The surface we are looking at runs from a helix and neighbouring strands out along an acidic C-terminal tail. It belongs to uL23, a large ribosomal subunit protein from a Myxococcales bacterium, and our binder is a nanobody.

Here is the target: MSALLRLIEKPIVSEKAELLRDSTDTYTFAVALDANKRQIAAAVKDAFDVEVIDVRTNIVRGKTRRMGGNIGRRKNWKKAYVRVAEGQVIEALEPVEEIPEFEEEN

And here is the starting nanobody: QVQLQESGGGSVQAGGSLKLSCAASGRLFLNTLLGWFRQAPGQDREFVATINWIGSTNYADSVKGRFTISRDNAKNTGYLQMNSLKPEDTAVYYCAALQLRSSRNSKRRTYWGQGTQVTVSS

Predicted complex (target, then binder):
Amino acid sequence: MSALLRLIEKPIVSEKAELLRDSTDTYTFAVALDANKRQIAAAVKDAFDVEVIDVRTNIVRGKTRRMGGNIGRRKNWKKAYVRVAEGQVIEALEPVEEIPEFEEEN
Amino acid sequence: QVQLQESGGGSVQAGGSLKLSCAASGRLFLNTLLGWFRQAPGQDREFVATINWIGSTNYADSVKGRFTISRDNAKNTGYLQMNSLKPEDTAVYYCAALQLRSSRNSKRRTYWGQGTQVTVSS
Repeated sequence: MSALLRLIEKPIVSEKAELLRDSTDTYTFAVALDANKRQIAAAVKDAFDVEVIDVRTNIVRGKTRRMGGNIGRRKNWKKAYVRVAEGQVIEALEPVEEIPEFEEEN
Repeated sequence: QVQLQESGGGSVQAGGSLKLSCAASGRLFLNTLLGWFRQAPGQDREFVATINWIGSTNYADSVKGRFTISRDNAKNTGYLQMNSLKPEDTAVYYCAALQLRSSRNSKRRTYWGQGTQVTVSS
């Protein structure tokens, strides 16, 4: 069991991320800035019960913004591209518009 | 195999509050959607609320603003805070866990609790 679940901060849900998921079984996440590829793979495997075959990361620089009369800079964050084994999915990151179907017992 | 146990039900007067808990035995992956449903006598089971792994929620219109679903992933426990209760909220409340797929060849699996009675007196 991995205690690394907090490293996975949120899914990235964009048209580009959806295309990567559909074409290369690659799921996109915002992750903790200090997470390395090995930790990300372990966290995703533990969180979603999938086999992770590749992880790529890049740091996205925060943009400069005016915030309440001051110049500030949004924090940097890390984007992870996580490829899962053929035939596997992280269904929680697929589009959901309505309440998912809960099957009746039996 | 996952078993769910609801608790926190009981009787209150209209306008009162209750907090339901749903404790899971067994492993819940983050790829699991937690939900609350309810069933009044002679009625079909009705959706109440869901919460996903990052805390994003959905509510039935009939409970919006009065009920709050939450989850504590470290404790494998979900909650439903019910405020401003009305007699029409009287029902057996069921916790549900929808285990989403890890493979395109697998099926989603839904686990249901046994239910806890909530009674709201007028």

Every structure and binding verdict here comes from computation, not experiment. Numbering is sequential along each chain rather than by antibody convention. Each candidate alters the parent, our best design so far, and succeeds it only by doing better.

## I54F and L98K

We begin with I54F in CDR2 and L98K in CDR3, and this candidate is predicted to outperform the starting design. The binder's Ile54 reaches only target Pro11, whereas Phe54 also lies against Lys10, Leu93, Glu94 and Pro95. Binder Lys98 gives up leucine's contact with target Pro100 but keeps Phe102, adding a backbone hydrogen bond to Glu101 and a salt bridge to Glu105. Both replacements make chemical sense, though we cannot divide the credit here. This becomes the parent.

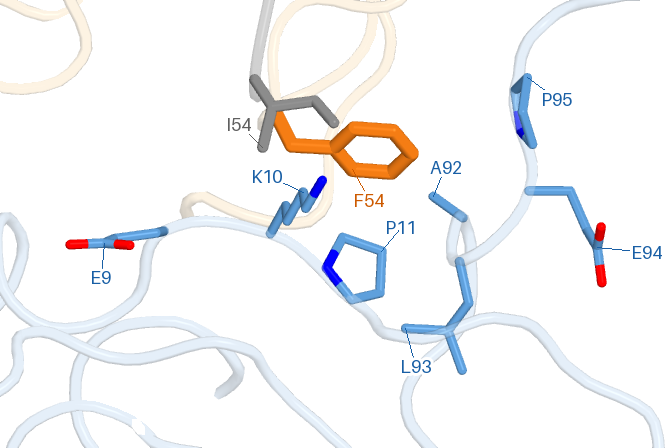
I54F near target Lys10, Pro11 and Leu93 to Pro95, with the old side chain gray, the new one orange and target residues blue. Here and below, any dashes link polar atoms that lie close in one sampled model; the text counts only contacts that most of the models share.

## R104K

What R104K, in CDR3, does to predicted binding is leave it about where it is. The binder's lysine loses arginine's salt bridge to target Asp25 but keeps the backbone hydrogen bond to Gly87 and the packing on Gly87 and Val89. That bridge seems dispensable, and the parent stays.

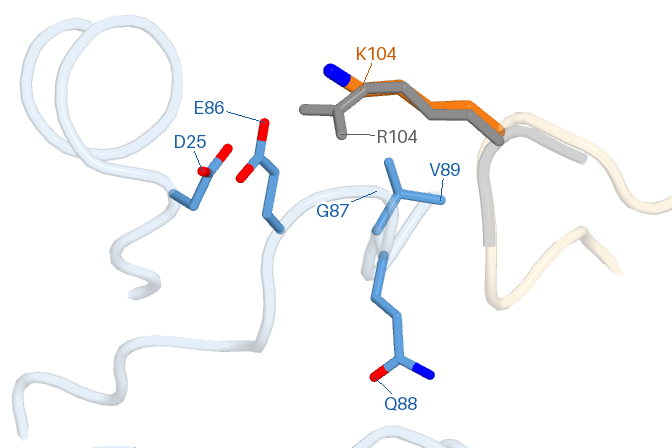
R104K beside target Asp25, Gly87 and Val89.

## L100R

So here's the deal with L100R, also in CDR3: predicted binding is far worse. The binder's Leu100 rests on target Glu91 and Ala92. With arginine, no reliable bound arrangement emerges, so we have no new contacts to read. Perhaps this spot needs nonpolar packing despite the neighbouring acid.

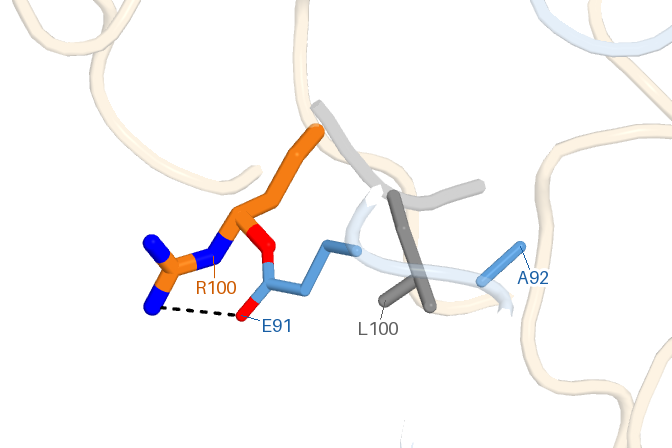
L100R with target Glu91 and Ala92.

## F54I

Introduced into the parent, F54I produces a loss in predicted binding. Back to isoleucine, binder position 54 touches only target Pro11, and binder Asn52 loses its hold on target Glu94 and Val96. Since Lys98 is still present, this isolates a benefit of Phe54, probably its broader reach across the surface.

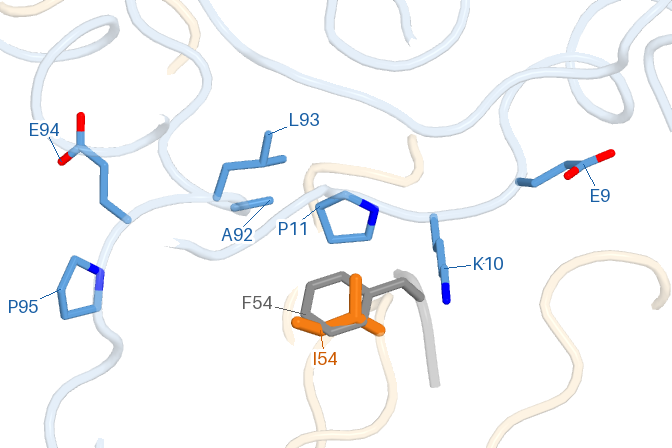
F54I among target Lys10, Pro11, Leu93, Glu94 and Pro95.

## W53L

Against the target, the CDR2 variant W53L is modelled as on par with the parent. The binder's Trp53 covers target Ile8, Lys10, Pro11, Phe29 and Phe48 and hydrogen bonds to the Ala92 backbone. Leucine keeps only Phe48, while contacts shift in CDR1 and CDR3. The contacts don't explain why so much can go at so little cost. We keep the tryptophan.

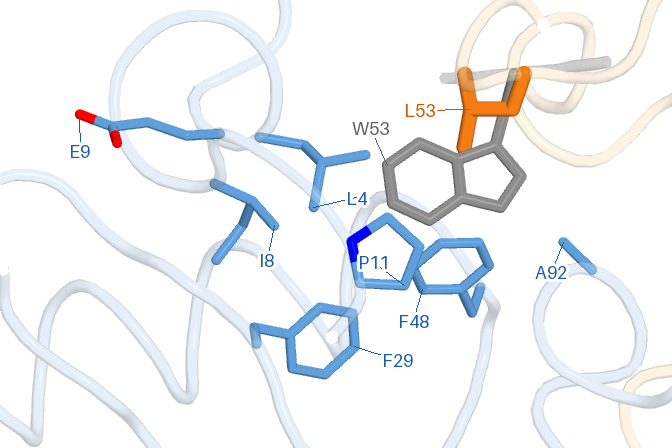
W53L with target Ile8, Pro11, Phe29, Phe48 and Ala92.

## R101N and S102L

Together, R101N and S102L in CDR3 weaken predicted binding sharply. Binder Asn101 hydrogen bonds to the backbone of target Phe48 and Glu91, but lacks arginine's salt bridge to Glu91. Binder Ser102 bonds to the backbone of target Asp49 and Val89, whereas leucine finds no lasting partner. Binder Arg104 also loses contacts, suggesting that this stretch of the loop is unseated.

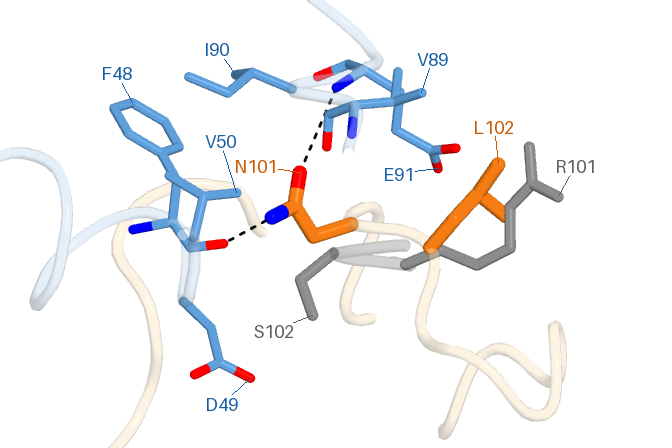
R101N and S102L near target Phe48, Asp49, Val89 and Glu91.

## N52F

Here's the story with N52F in CDR2: the candidate is expected to bind worse. The binder's Asn52 hydrogen bonds to the backbone of target Glu94 and sits against Val96. Phenylalanine cannot make that bond and meets Ala92 instead, while binder Thr50 loses target Val96 and Pro100. A small polar group appears to fit better.

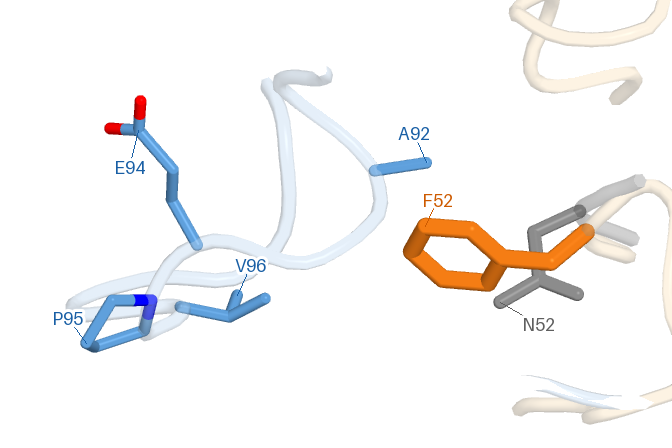
N52F beside target Ala92, Glu94 and Val96.

## L30F

Placed in the parent's CDR1, L30F brings a large loss in computed binding. Binder Leu30 nestles against target Ala47 and Phe48, with a backbone hydrogen bond to Ala47. The ring still touches Ala47 and reaches Met1 and Leu5, but that bond and the Phe48 contact go, as do some CDR2 contacts. The extra bulk may displace the binder.

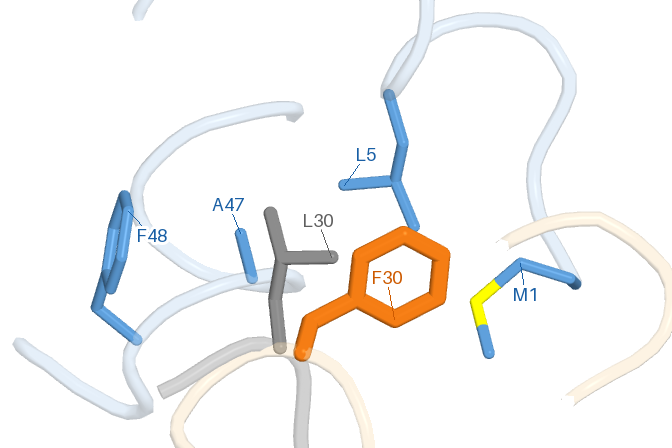
L30F among target Met1, Leu5, Ala47 and Phe48.

## R101N

On its own, R101N is predicted to perform worse than the parent. The binder's backbone still hydrogen bonds to target Glu91, but the salt bridge and packing there vanish, so arginine's length and charge probably matter. The drop is smaller than with S102L alongside, implying that S102L adds damage in that pair.

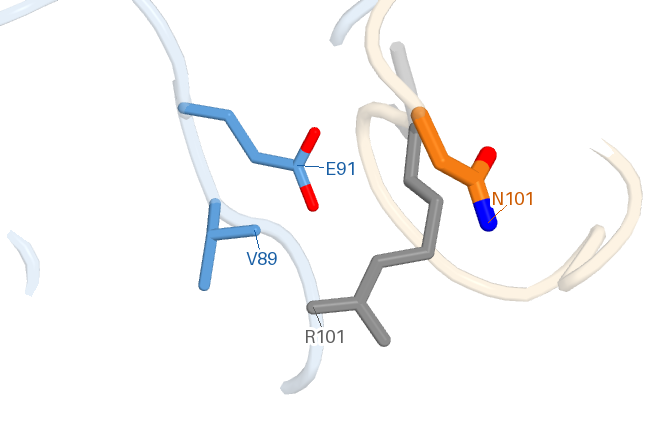
R101N with target Val89 and Glu91.

## W53Q and N58S

What W53Q and N58S, both in CDR2, do to modelled binding is weaken it greatly. Binder Gln53 only grazes target Phe48 and Ala92, abandoning tryptophan's broad patch, and Ser58 loses asparagine's hydrogen bond to the target's Glu97 backbone. Because leucine is tolerated at 53, a polar group facing that greasy patch is a plausible culprit, but neither replacement is tested alone.

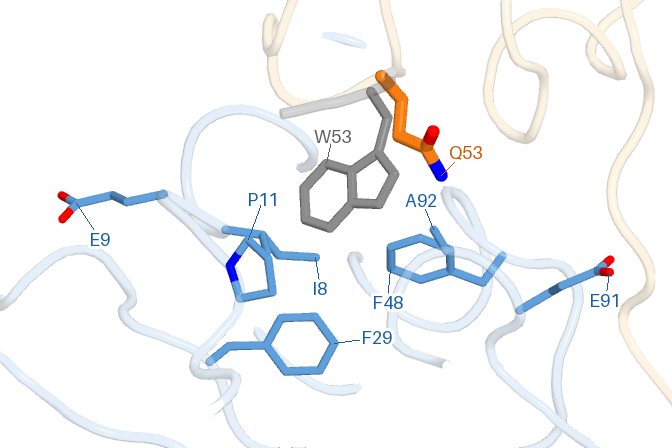
W53Q with target Ile8, Pro11, Phe29, Phe48 and Ala92.

## R104Y and R108K

Now take R104Y with R108K, both in CDR3: predicted binding is worse. Binder Tyr104 keeps target Gly87 and Val89 but loses the Asp25 salt bridge, much as lysine does harmlessly. Binder Arg108 bridges to target Glu91 and Glu105, which the shorter lysine hardly reaches. That points toward position 108, without clearing the tyrosine.

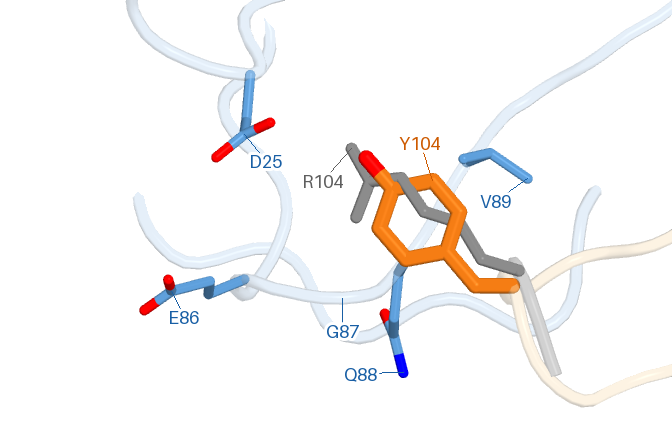
R104Y beside target Asp25, Gly87 and Val89.

## R27N and L100N

Introducing R27N in CDR1 and L100N in CDR3 produces a steep loss in predicted binding, with no dependable model of the complex. In the parent, binder Arg27 pairs with target Asp46, and binder Leu100 lies on target Glu91 and Ala92. The asparagines remove both a charge and a nonpolar surface, and either could be responsible.

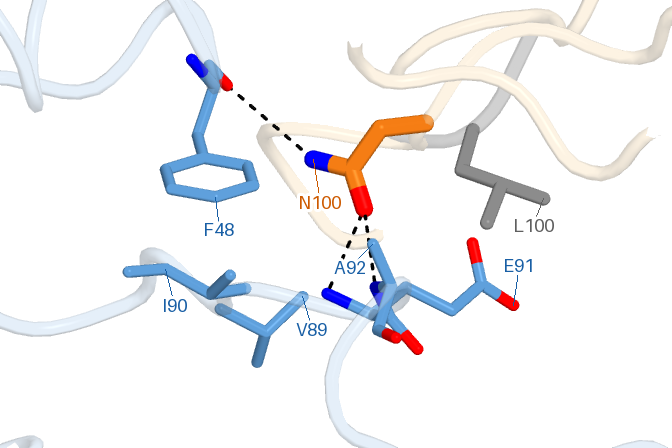
L100N near target Phe48, Glu91 and Ala92.

## N52H and T110W

The candidate with N52H in CDR2 and T110W in CDR3 is computed to perform far worse than the parent. Binder His52 merely brushes target Ala92, losing asparagine's contacts with Glu94 and Val96. Binder Trp110 still touches target Phe102 but lacks threonine's hydrogen bond to its backbone. Both trade a small polar group for a ring, and we cannot separate their effects.

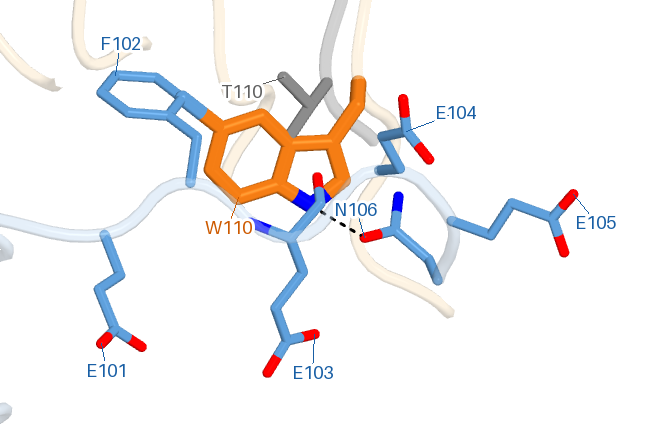
T110W along the target's tail, from Glu101 to Asn106.

## L100I and R108Y

The effect of L100I with R108Y, in CDR3, is to weaken predicted binding severely. Binder Ile100 keeps leucine's partners, target Glu91 and Ala92. Binder Tyr108 offers a hydrogen bond to Glu91 in place of arginine's salt bridges to Glu91 and Glu105, and binder Arg101 loses its backbone bond to Glu91. The missing charge is suspect, though isoleucine's branched shape may also contribute.

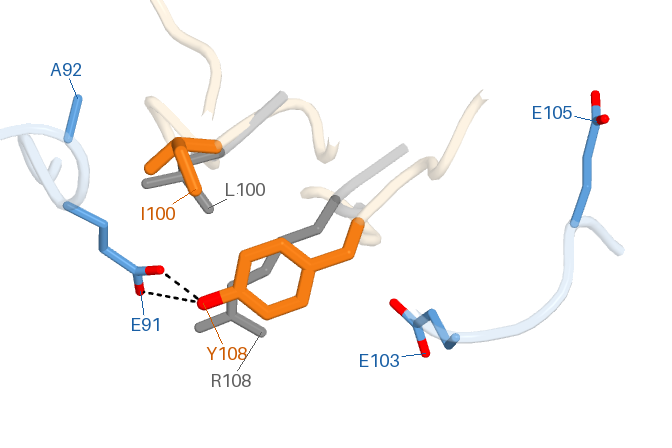
L100I and R108Y with target Glu91, Ala92, Glu103 and Glu105.

## N58G and S103T

As for N58G in CDR2 with S103T in CDR3, expected binding is about the same. Binder Gly58 loses the hydrogen bond to target Glu97, and binder Thr103, like the serine, only skims target Gly87 to Val89. The Glu97 bond looks optional, which strengthens our earlier suspicion of W53Q. The parent stays.

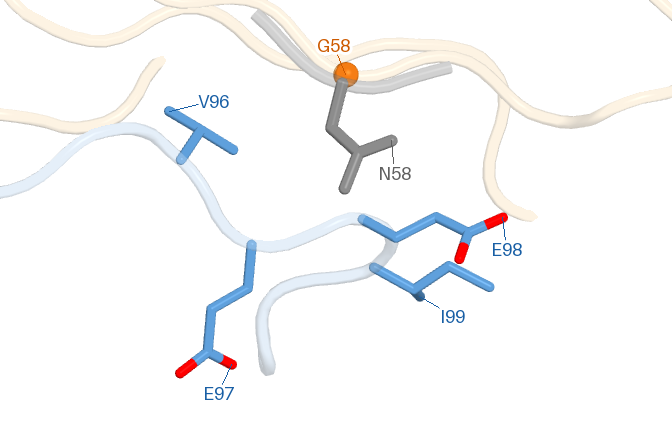
N58G near target Val96 to Ile99.

## L100F

Introduced into the parent, L100F produces a gain in predicted binding. The binder's ring packs on target Glu91 and Ala92, just as leucine does. Elsewhere, binder Asn31 gains a hydrogen bond to the Glu91 backbone, while binder Trp112 loses target Phe102. With the direct partners unchanged, a fuller nonpolar fit is only an inference. This is our new parent.

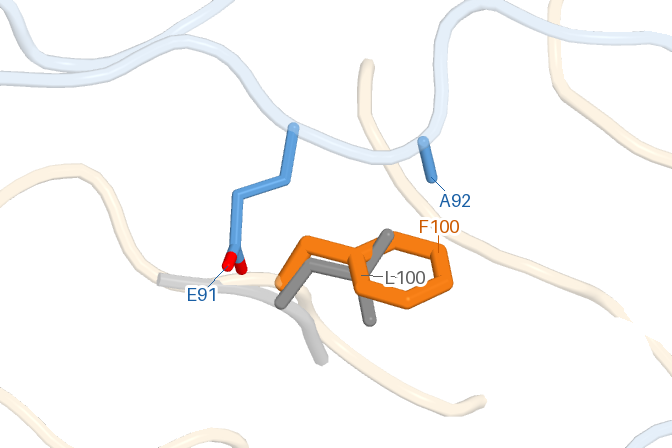
L100F with target Glu91 and Ala92.

## L33F

Against the target, the CDR1 variant L33F is predicted to fare far worse than the parent. Binder Leu33 packs against Pro100 and Phe102 in the target's tail, and with phenylalanine no trustworthy complex emerges. The ring may crowd the space where the tail lies, though we have no contacts to confirm it.

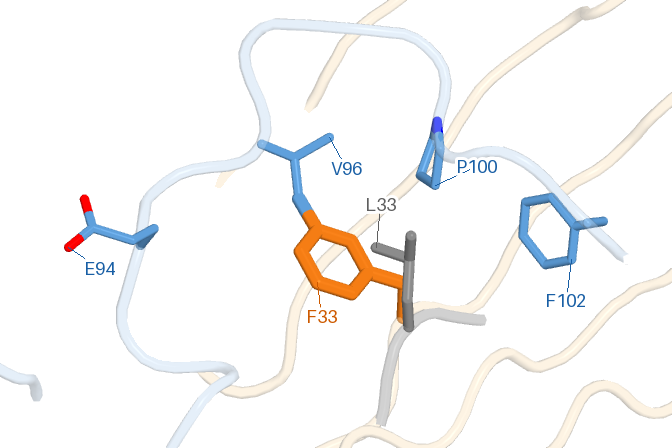
L33F near target Val96, Pro100 and Phe102.

## What this target wants

The best design overall carries I54F, L98K and L100F: QVQLQESGGGSVQAGGSLKLSCAASGRLFLNTLLGWFRQAPGQDREFVATINWFGSTNYADSVKGRFTISRDNAKNTGYLQMNSLKPEDTAVYYCAAKQFRSSRNSKRRTYWGQGTQVTVSS

It is predicted to bind far better than the starting nanobody, with moderate confidence in the modelled interface.

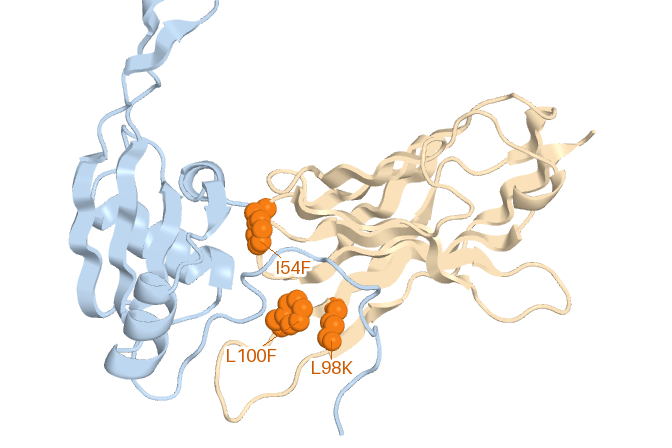
The whole final complex, with the target pale blue, the binder pale orange and side chains that differ from the start as orange spheres.

The predictions favor phenylalanine at binder position 54, spread over target Lys10, Pro11, Leu93 and Glu94, and at binder position 100, on target Glu91 and Ala92. Binder position 53 seems to want a hydrophobic side chain against target Phe48, with leucine serving about as well as tryptophan.

They also favor arginine at binder position 101 for target Glu91, and probably at 108 for Glu91 and Glu105. Binder Lys98 suits the acidic tail, although its own contribution is never isolated. Small polar side chains look best at binder position 52, and more tentatively 102 and 110, where they bond to the target's backbone. Binder positions 58, 103 and 104 allow some latitude.

Finally, the predictions argue against phenylalanine in place of binder Leu30 or Leu33, rings at 52, and arginine at 100. Extra bulk appears to pay only where the target leaves room for it.